The target is a ubiquitin-like domain-containing protein from Bradyrhizobium.

Target sequence (residues unprefixed): MTENTGSDPVEAVEHLHRAEHDLELALEKGREAAREVGEAEDELKKAIHELAHAKQFPLKVIYNGLKKPFEVRPEETVKQLLNQAIGAFGSIPNPHMLSLYNKDGEELPDGETLKQAGVKPHDELLLRPSAVKGGA

Starting antibody Fv (heavy chain H:, light chain L:, each numbered sequentially): VH: EVQLVESGGGLVQPGGSLRLSCAASGFDIGDHYMHWVRQAPGKGLEWVGWIAAGDDDTDYADSVKGRFTISADTSKNTAYLQMNSLRAEDTAVYYCARLFGGDRYWGQGTLVTVSS VL: DIQMTQSPSSLSASVGDRVTITCRASQDINNKLAWYQQKPGKAPKLLIYSASSRQSGVPSRFSGSGSGTDFTLTISSLQPEDFATYYCQQNLDLRFTFGQGTKVEIK

In silico complex, binder last:
Amino acid sequence: MTENTGSDPVEAVEHLHRAEHDLELALEKGREAAREVGEAEDELKKAIHELAHAKQFPLKVIYNGLKKPFEVRPEETVKQLLNQAIGAFGSIPNPHMLSLYNKDGEELPDGETLKQAGVKPHDELLLRPSAVKGGA
Amino acid sequence: EVQLVESGGGLVQPGGSLRLSCAASGFDIGDHYMHWVRQAPGKGLEWVGWIAAGDDDTDYADSVKGRFTISADTSKNTAYLQMNSLRAEDTAVYYCARLFGGDRYWGQGTLVTVSS
Amino acid sequence: DIQMTQSPSSLSASVGDRVTITCRASQDINNKLAWYQQKPGKAPKLLIYSASSRQSGVPSRFSGSGSGTDFTLTISSLQPEDFATYYCQQNLDLRFTFGQGTKVEIK
Repeated sequence: MTENTGSDPVEAVEHLHRAEHDLELALEKGREAAREVGEAEDELKKAIHELAHAKQFPLKVIYNGLKKPFEVRPEETVKQLLNQAIGAFGSIPNPHMLSLYNKDGEELPDGETLKQAGVKPHDELLLRPSAVKGGA
Repeated sequence: EVQLVESGGGLVQPGGSLRLSCAASGFDIGDHYMHWVRQAPGKGLEWVGWIAAGDDDTDYADSVKGRFTISADTSKNTAYLQMNSLRAEDTAVYYCARLFGGDRYWGQGTLVTVSS
Repeated sequence: DIQMTQSPSSLSASVGDRVTITCRASQDINNKLAWYQQKPGKAPKLLIYSASSRQSGVPSRFSGSGSGTDFTLTISSLQPEDFATYYCQQNLDLRFTFGQGTKVEIK
């Protein structure tokens, strides 16, 4: 009779039961982890959908006293709206030197999103030459 | 769920008038440009006009300017197309639409027939 | 107004064929172009927006390309359900204009 070996039948049965219990706990943790992954994937899909369909809003751009309406999303960049406005007005000299300005006369940085630049629904933006771009 | 439902189409004589309605659900029309687009039988799509329902601003295709008026009632979430001095060439299916990026929604259309 | 010229006005093709439809704008419209599919008695259905972005639920056999003035819709392997009329539409500004349409018919 060995006291330290797996040859003891009572100890072997107890080891089997502990192993079965540990396996069931591991499977339960695995099922819980899989459910958490599924929930995270659903939240990610929802967030991606909300970004792709972010609430659009109307605004106007003014060039030489003419107003044109546009529809935009908050995550678009100032540059994207600037390029669209230049195209829509057409025949603008030196279009690479233009910037968008808010009603307070502040130049909107091309690289910012419309949200970052503080652009709001129904804003009227000015399309006019930039001292920064003109000086370069 | 966004839905647009046009109504008010029918048969009308040349020189007559007709008012179309576009009932919107799933969004507030006051926050968007609403468009009217028409399609004559067997022909292509022709833009008619838009309204910014929140501020009463409108624009029209040259073919209808002066005869058609777009309006909106934001409390009913409904846009309207008032068509006056109708001509045979105005015969078409009329759609209302919201058209931006991947957020493009069309109604099923309402038929207007201008015939004596 | 910006004019959209679509070509061809009609074509006949067999299931499995690669189909190409072109659209030309009278001025640079950046990427502000959409493609629609329309079946008889139905409203137009959006396929492609921003020149090359495929709408959700549209099969991957549909693709759009181009920018500026020249745009292409490609159907890589035509299916029976693709027999319809296709339109391009510009939205550089809100005075939208459409191509005259391309009818795709079974050979």

Every structure and binding outcome here is computed, not measured.

After H:Y33L, does the antibody bind the target more or less avidly?

Result: Far less avidly, the prediction says. In CDR-H1, H:Y33 lies against the target's P58, P69, F70 and E71 and hydrogen-bonds to the backbone of L59 and F70. Leucine has neither the broad ring nor the hydroxyl, which may be why it fares poorly in this setting. The candidate cannot be placed reliably on the target, however, so its contacts are unknown. The starting sequence remains the working design.

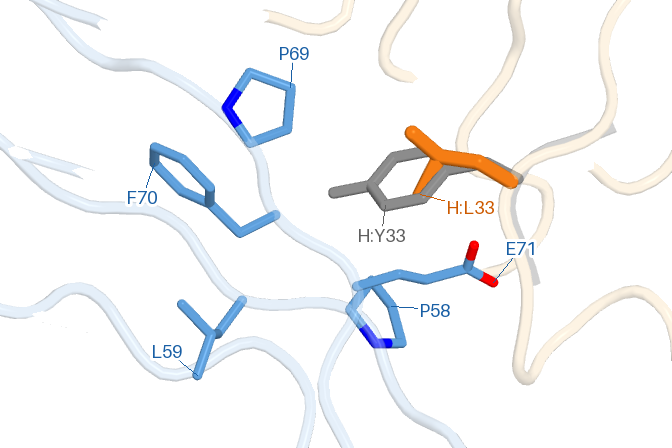
H:Y33L beside target P58, L59, P69, F70 and E71, with the old side chain gray, the new one orange and target residues blue. Throughout, dashed lines are the polar contacts of just the one model drawn; the text counts only contacts that most of the models share.

Is L:K32Y affinity-enhancing, affinity-reducing or neutral?

Result: Affinity-enhancing, as modelled. This CDR-L1 position rests against Q84 both before and after. A rigid aromatic ring plausibly gives the glutamine a better surface than a flexible, charged lysine does. The gain comes even though H:Y33 loses its hydrogen bond to the F70 backbone. L:K32Y enters the working design.

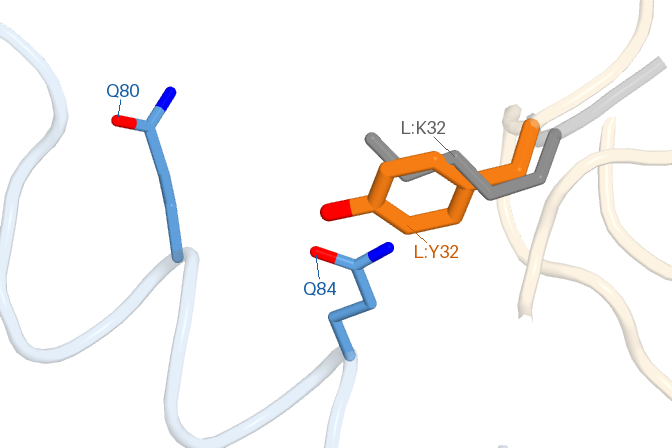
L:K32Y with target Q80 and Q84.

Should we expect H:H32Y with H:A52D to leave binding intact, or change it?

Result: Change it, for the better, by prediction. At H:32 in CDR-H1, tyrosine touches Q56 as histidine does. The bigger difference is in CDR-H2, where alanine has no lasting contact but aspartate forms a salt bridge with K60 and a hydrogen bond to H122. Nearby H:D55 also pairs with K60, and H:Y33 regains its bond to the F70 backbone. Negative charge around the lysine is an attractive explanation, though this candidate cannot separate the substitutions. Both are carried forward.

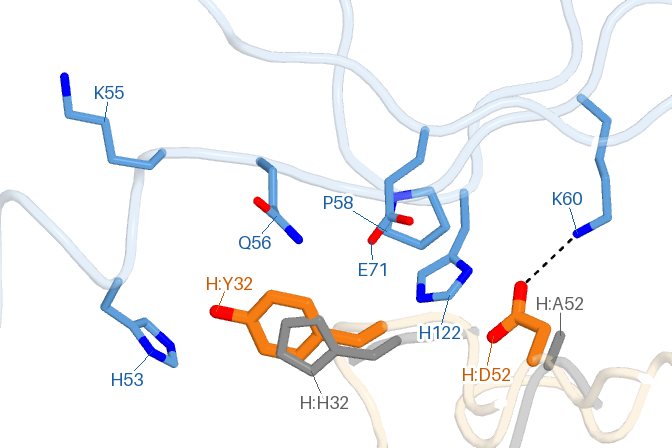
H:H32Y and H:A52D with target residues including K55, Q56, K60 and H122.

Good or bad for binding: H:R98L?

Result: Bad for predicted binding. The CDR-H3 arginine only grazes Q56, and leucine makes no stable contact. Yet the antibody shifts on the target: H:Y32 leaves Q56, H:F100 leaves V72 and H:Y33 loses its bond to F70, while L:L94 picks up E71. An arginine at the base of this loop often supports its shape, so the cost may be indirect. The working design keeps H:R98.

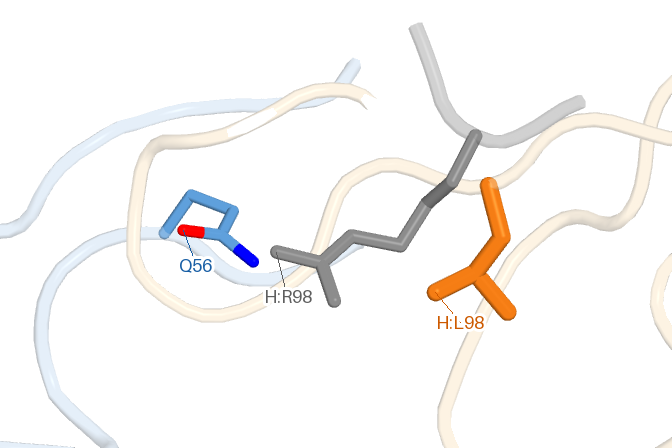
H:R98L with target Q56.

With H:G30S and L:L92F, is the target held more or less avidly?

Result: Much less avidly, the model suggests. In the working design, H:G30 in CDR-H1 just brushes H122, while L:L92 in CDR-L3 nestles against Q84, G87 and A88 on the target's helix and bonds to Q84 through its backbone. The candidate yields no trustworthy arrangement to inspect. Phenylalanine may be too bulky against the helix, or serine may disturb a loop shape that needs glycine. Neither is kept.

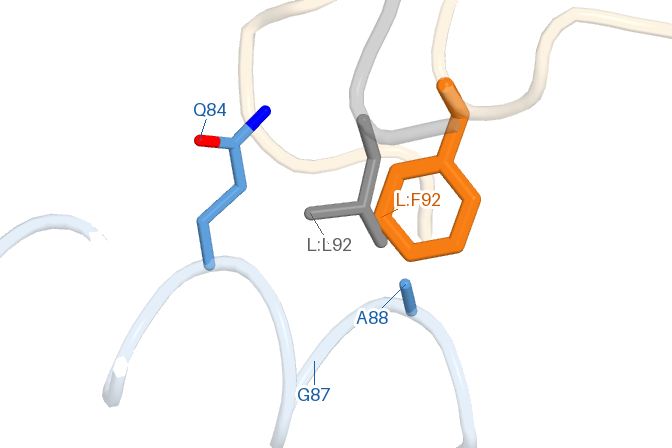
L:L92F with target Q84, G87 and A88.

How would you classify H:Y33L with L:L94M: affinity-enhancing, affinity-reducing or neutral?

Result: Affinity-enhancing, by computation. Leucine at H:33 keeps the tyrosine's contacts with P58, P69 and E71. It gives up F70 and the bonds to the target backbone, but its own backbone now bonds to E71. In CDR-L3, methionine at L:94 keeps P69 and lets go of F70, and neighboring L:D93 gains a salt bridge with K68.

Recall that H:Y33L alone is very damaging in the starting design. Its effect appears to depend on its surroundings, whether the methionine, the substitutions already adopted, or both. The pair joins the working design.

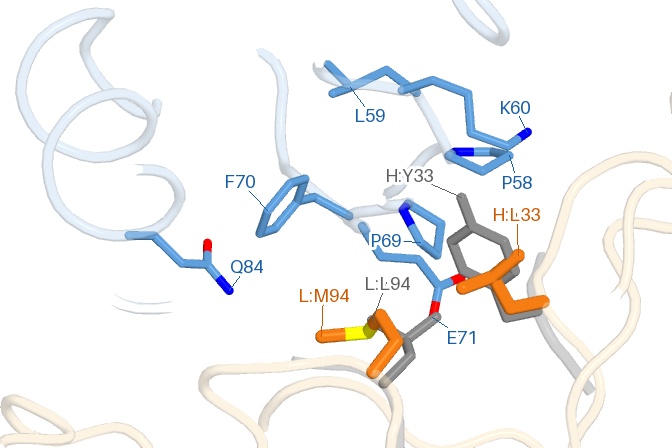
H:Y33L and L:L94M with target residues including P58, P69, F70 and E71.

Does the reversion H:Y32H leave binding intact, or change it?

Result: It leaves predicted binding about intact. Tyrosine touches K55 and Q56, whereas histidine keeps only Q56, and the H:G30 backbone gains a hydrogen bond to H122. This tolerance hints that H:A52D supplies the earlier joint gain, although the surrounding sequence now differs. The working design retains H:Y32.

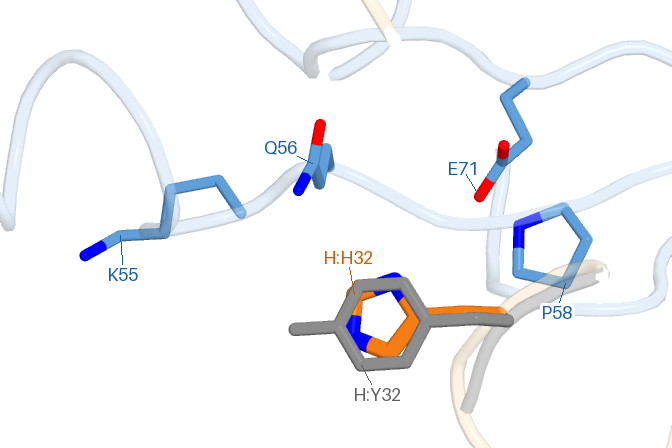
H:Y32H with target K55, Q56, P58 and E71.

Good or bad for binding: H:D31E together with L:Y32G?

Result: Bad, as computed. At H:31 in CDR-H1, glutamate preserves the aspartate's packing and salt bridge with K55. Glycine at L:32 has no side chain to offer, and the contact with Q84 there disappears. The missing ring is the likelier cause, though the longer acid may contribute. Both substitutions are dropped.

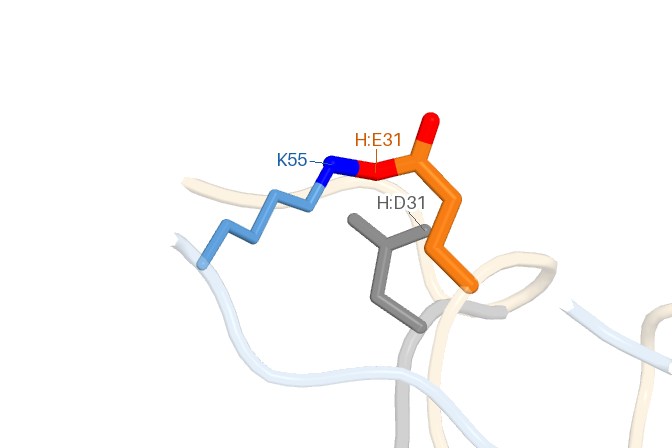
H:D31E with target K55.

After H:G30T and L:M94L, does the antibody bind more or less avidly?

Result: Far less avidly, in the prediction. Threonine, like glycine, hardly reaches H122. Leucine at L:94 keeps P69 and adds F70, while H:Y32 slips off K55. These modest changes do not explain so large a loss. Both candidates that replace H:G30 so far do very poorly, suggesting a need for glycine's backbone freedom, but each carries another substitution, and methionine may matter here. The working design stands.

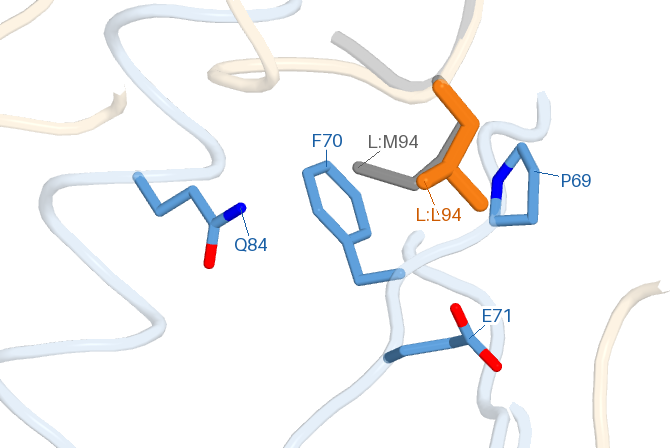
L:M94L with target P69, F70, E71 and Q84.

Do H:L33Y and H:D52A together enhance affinity, reduce it, or prove neutral?

Result: They reduce predicted affinity. Tyrosine covers P58, P69 and E71 as leucine does, with a bond to the L59 backbone in place of the one to E71. Alanine forfeits the aspartate's links to K60 and H122. The H:D55 salt bridge to K60 also goes, and H:D31 and H:Y32 no longer press against K55. Dismantling the network around K60 is a plausible cause, though it is not isolated. Neither reversion is adopted.

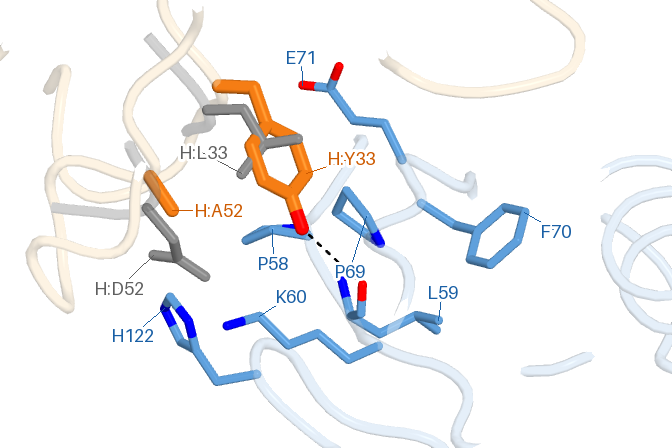
H:L33Y and H:D52A with target residues including P58, K60, P69, E71 and H122.

Should binding come through H:D57G and L:Y32I intact, or changed?

Result: Changed, and much for the worse, according to the model. In CDR-H2, glycine loses the aspartate's contact with K60. Isoleucine at L:32 still meets Q84, but with a branched side chain in place of a flat ring. Elsewhere, H:D52 loses its bond to H122, H:D31 loses packing against K55, and L:D93 trades its K68 salt bridge for contact with A88. Either substitution could be unsettling these polar interactions, and both are discarded.

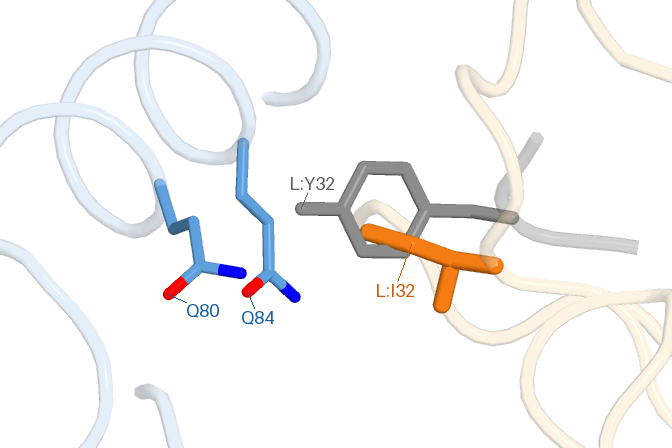
L:Y32I with target Q80 and Q84.

Is H:F100T good or bad for binding?

Result: Very bad, by prediction. This CDR-H3 phenylalanine spreads across Q56, E71, V72 and R73. Threonine hydrogen-bonds to Q56 but packs only against E71. In addition, H:Y32 leaves Q56 and H:D103 loses its salt bridge with R73. A new hydrogen bond apparently cannot repay the loss of a large ring that may also steady its neighbors. H:F100 stays.

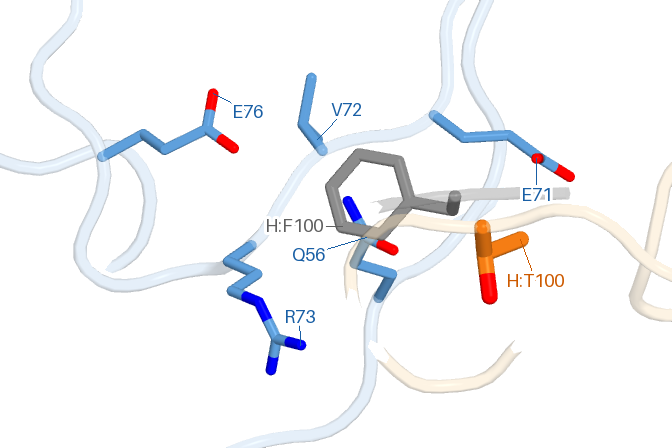
H:F100T with target Q56, E71, V72, R73 and E76.

After H:W50I and H:D52L, is the target bound more or less avidly?

Result: Apparently neither; modelled binding looks about the same. In CDR-H2, tryptophan rests on P69, which the smaller isoleucine scarcely reaches. Leucine at H:52 replaces the aspartate's salt bridge and hydrogen bond with packing against P58, K60 and H122. Around them, H:D55 and the H:G30 backbone gain bonds to H122 and H:L33 reaches F70, while packing is lost between H:D31 and K55, H:D57 and K60, and L:L92 and A88.

Charge at H:52 thus seems dispensable in this combination, perhaps because proline and the hydrocarbon stem of lysine also suit a nonpolar partner. With no clear gain, the working design is unchanged.

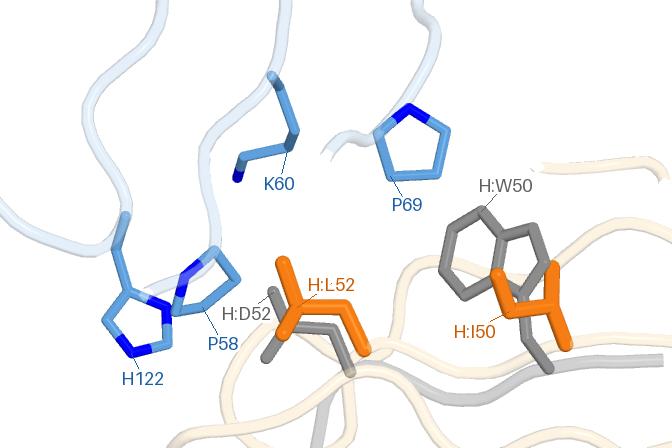
H:W50I and H:D52L with target P58, K60, P69 and H122.

Where does L:D93I belong: affinity-enhancing, affinity-reducing or neutral?

Result: Strongly affinity-reducing, as calculated. The CDR-L3 aspartate pairs with K68, whereas isoleucine leans on A88. Hydrogen bonds from L:Q27 to the G87 backbone and from the L:L92 backbone to Q84 vanish, and H:L33 parts from P69. The aspartate probably both complements the lysine's charge and helps seat the light chain along the helix. It remains in the working design.

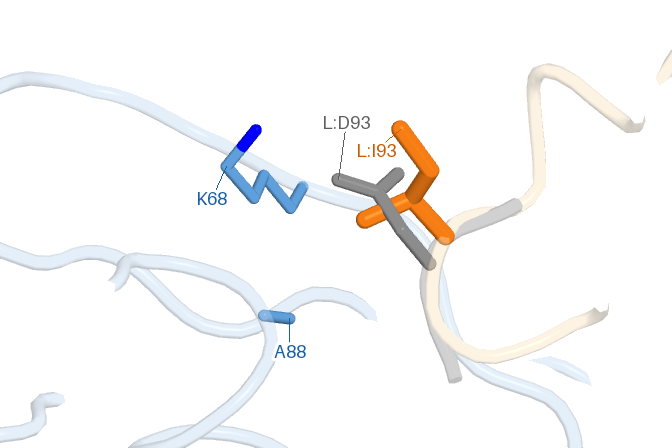
L:D93I with target K68 and A88.

Would you expect H:L99Y with L:Y32Q to leave binding intact, or change it?

Result: Change it, with a large predicted loss. At H:99 in CDR-H3, leucine and tyrosine alike only skim E71, and glutamine at L:32 still touches Q84. But the antibody settles differently, and K55 loses its salt bridge with H:D31 and its packing against H:D31 and H:Y32. Extra bulk at H:99 may reshape the loop, or glutamine may be a poor stand-in for the ring. Neither is carried forward.

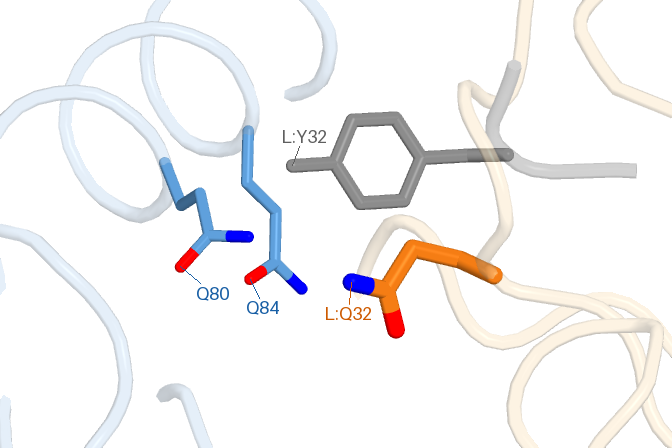
L:Y32Q with target Q80 and Q84.

Good or bad for binding: L:Y32F?

Result: Neither good nor bad, as far as the prediction can tell. Phenylalanine lies against Q84 just as tyrosine does. Since only the hydroxyl is removed, the ring is probably what makes tyrosine preferable to the original lysine. The working design keeps L:Y32.

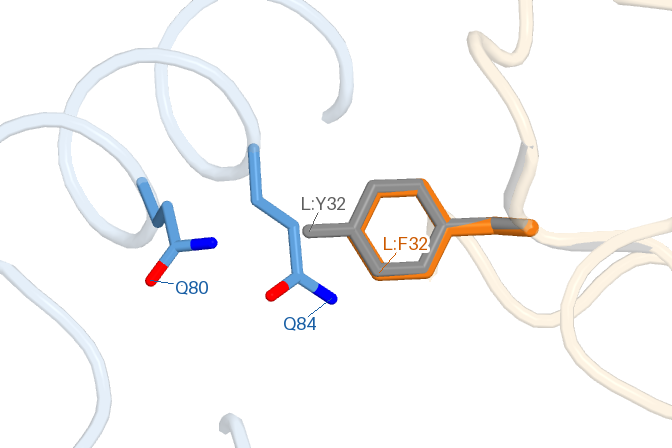
L:Y32F with target Q80 and Q84.

The best design overall carries H:H32Y, H:Y33L, H:A52D, L:K32Y and L:L94M. It is predicted to bind far better than the starting antibody, and its interface is modelled with confidence.

Final sequence: VH: EVQLVESGGGLVQPGGSLRLSCAASGFDIGDYLMHWVRQAPGKGLEWVGWIDAGDDDTDYADSVKGRFTISADTSKNTAYLQMNSLRAEDTAVYYCARLFGGDRYWGQGTLVTVSS VL: DIQMTQSPSSLSASVGDRVTITCRASQDINNYLAWYQQKPGKAPKLLIYSASSRQSGVPSRFSGSGSGTDFTLTISSLQPEDFATYYCQQNLDMRFTFGQGTKVEIK

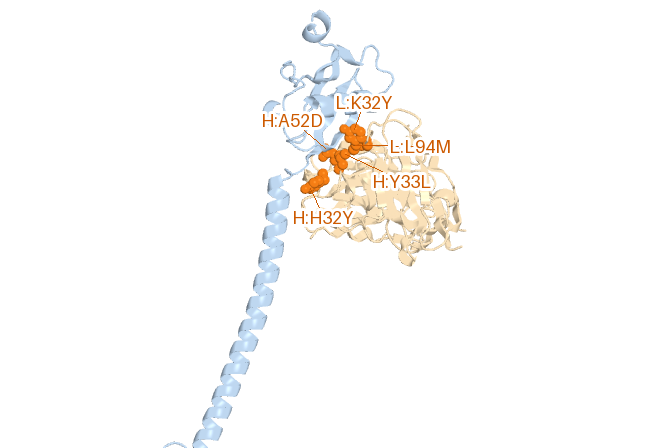
The whole final complex, with the target pale blue, the antibody pale orange and the side chains that differ from the start as orange spheres.

What, then, does this target want from a binder? The clearest lessons come from single substitutions. The predictions favor a large aromatic side chain at H:100 across Q56 and E71 to R73, an aromatic ring at L:32 against Q84, and aspartate at L:93 facing K68. They also favor keeping H:R98, although it hardly meets the target.

Less certainly, because the evidence comes from paired substitutions, they favor leucine at H:33 together with methionine at L:94 around P69. They also favor a side chain at H:52 that engages K60 and H122, either aspartate or, alongside H:I50, leucine. In the best model, acids at H:31, H:55 and H:103 pair with K55, K60 and R73, while H:32 accepts tyrosine or histidine.

The predictions argue against a small polar residue at H:100, a hydrophobic one at L:93 or H:98, and H:Y33L alone in the starting sequence. Replacing H:G30 or H:D57, enlarging L:L92 or H:L99, and removing the ring at L:32 all accompany predicted losses in paired candidates, so each deserves caution.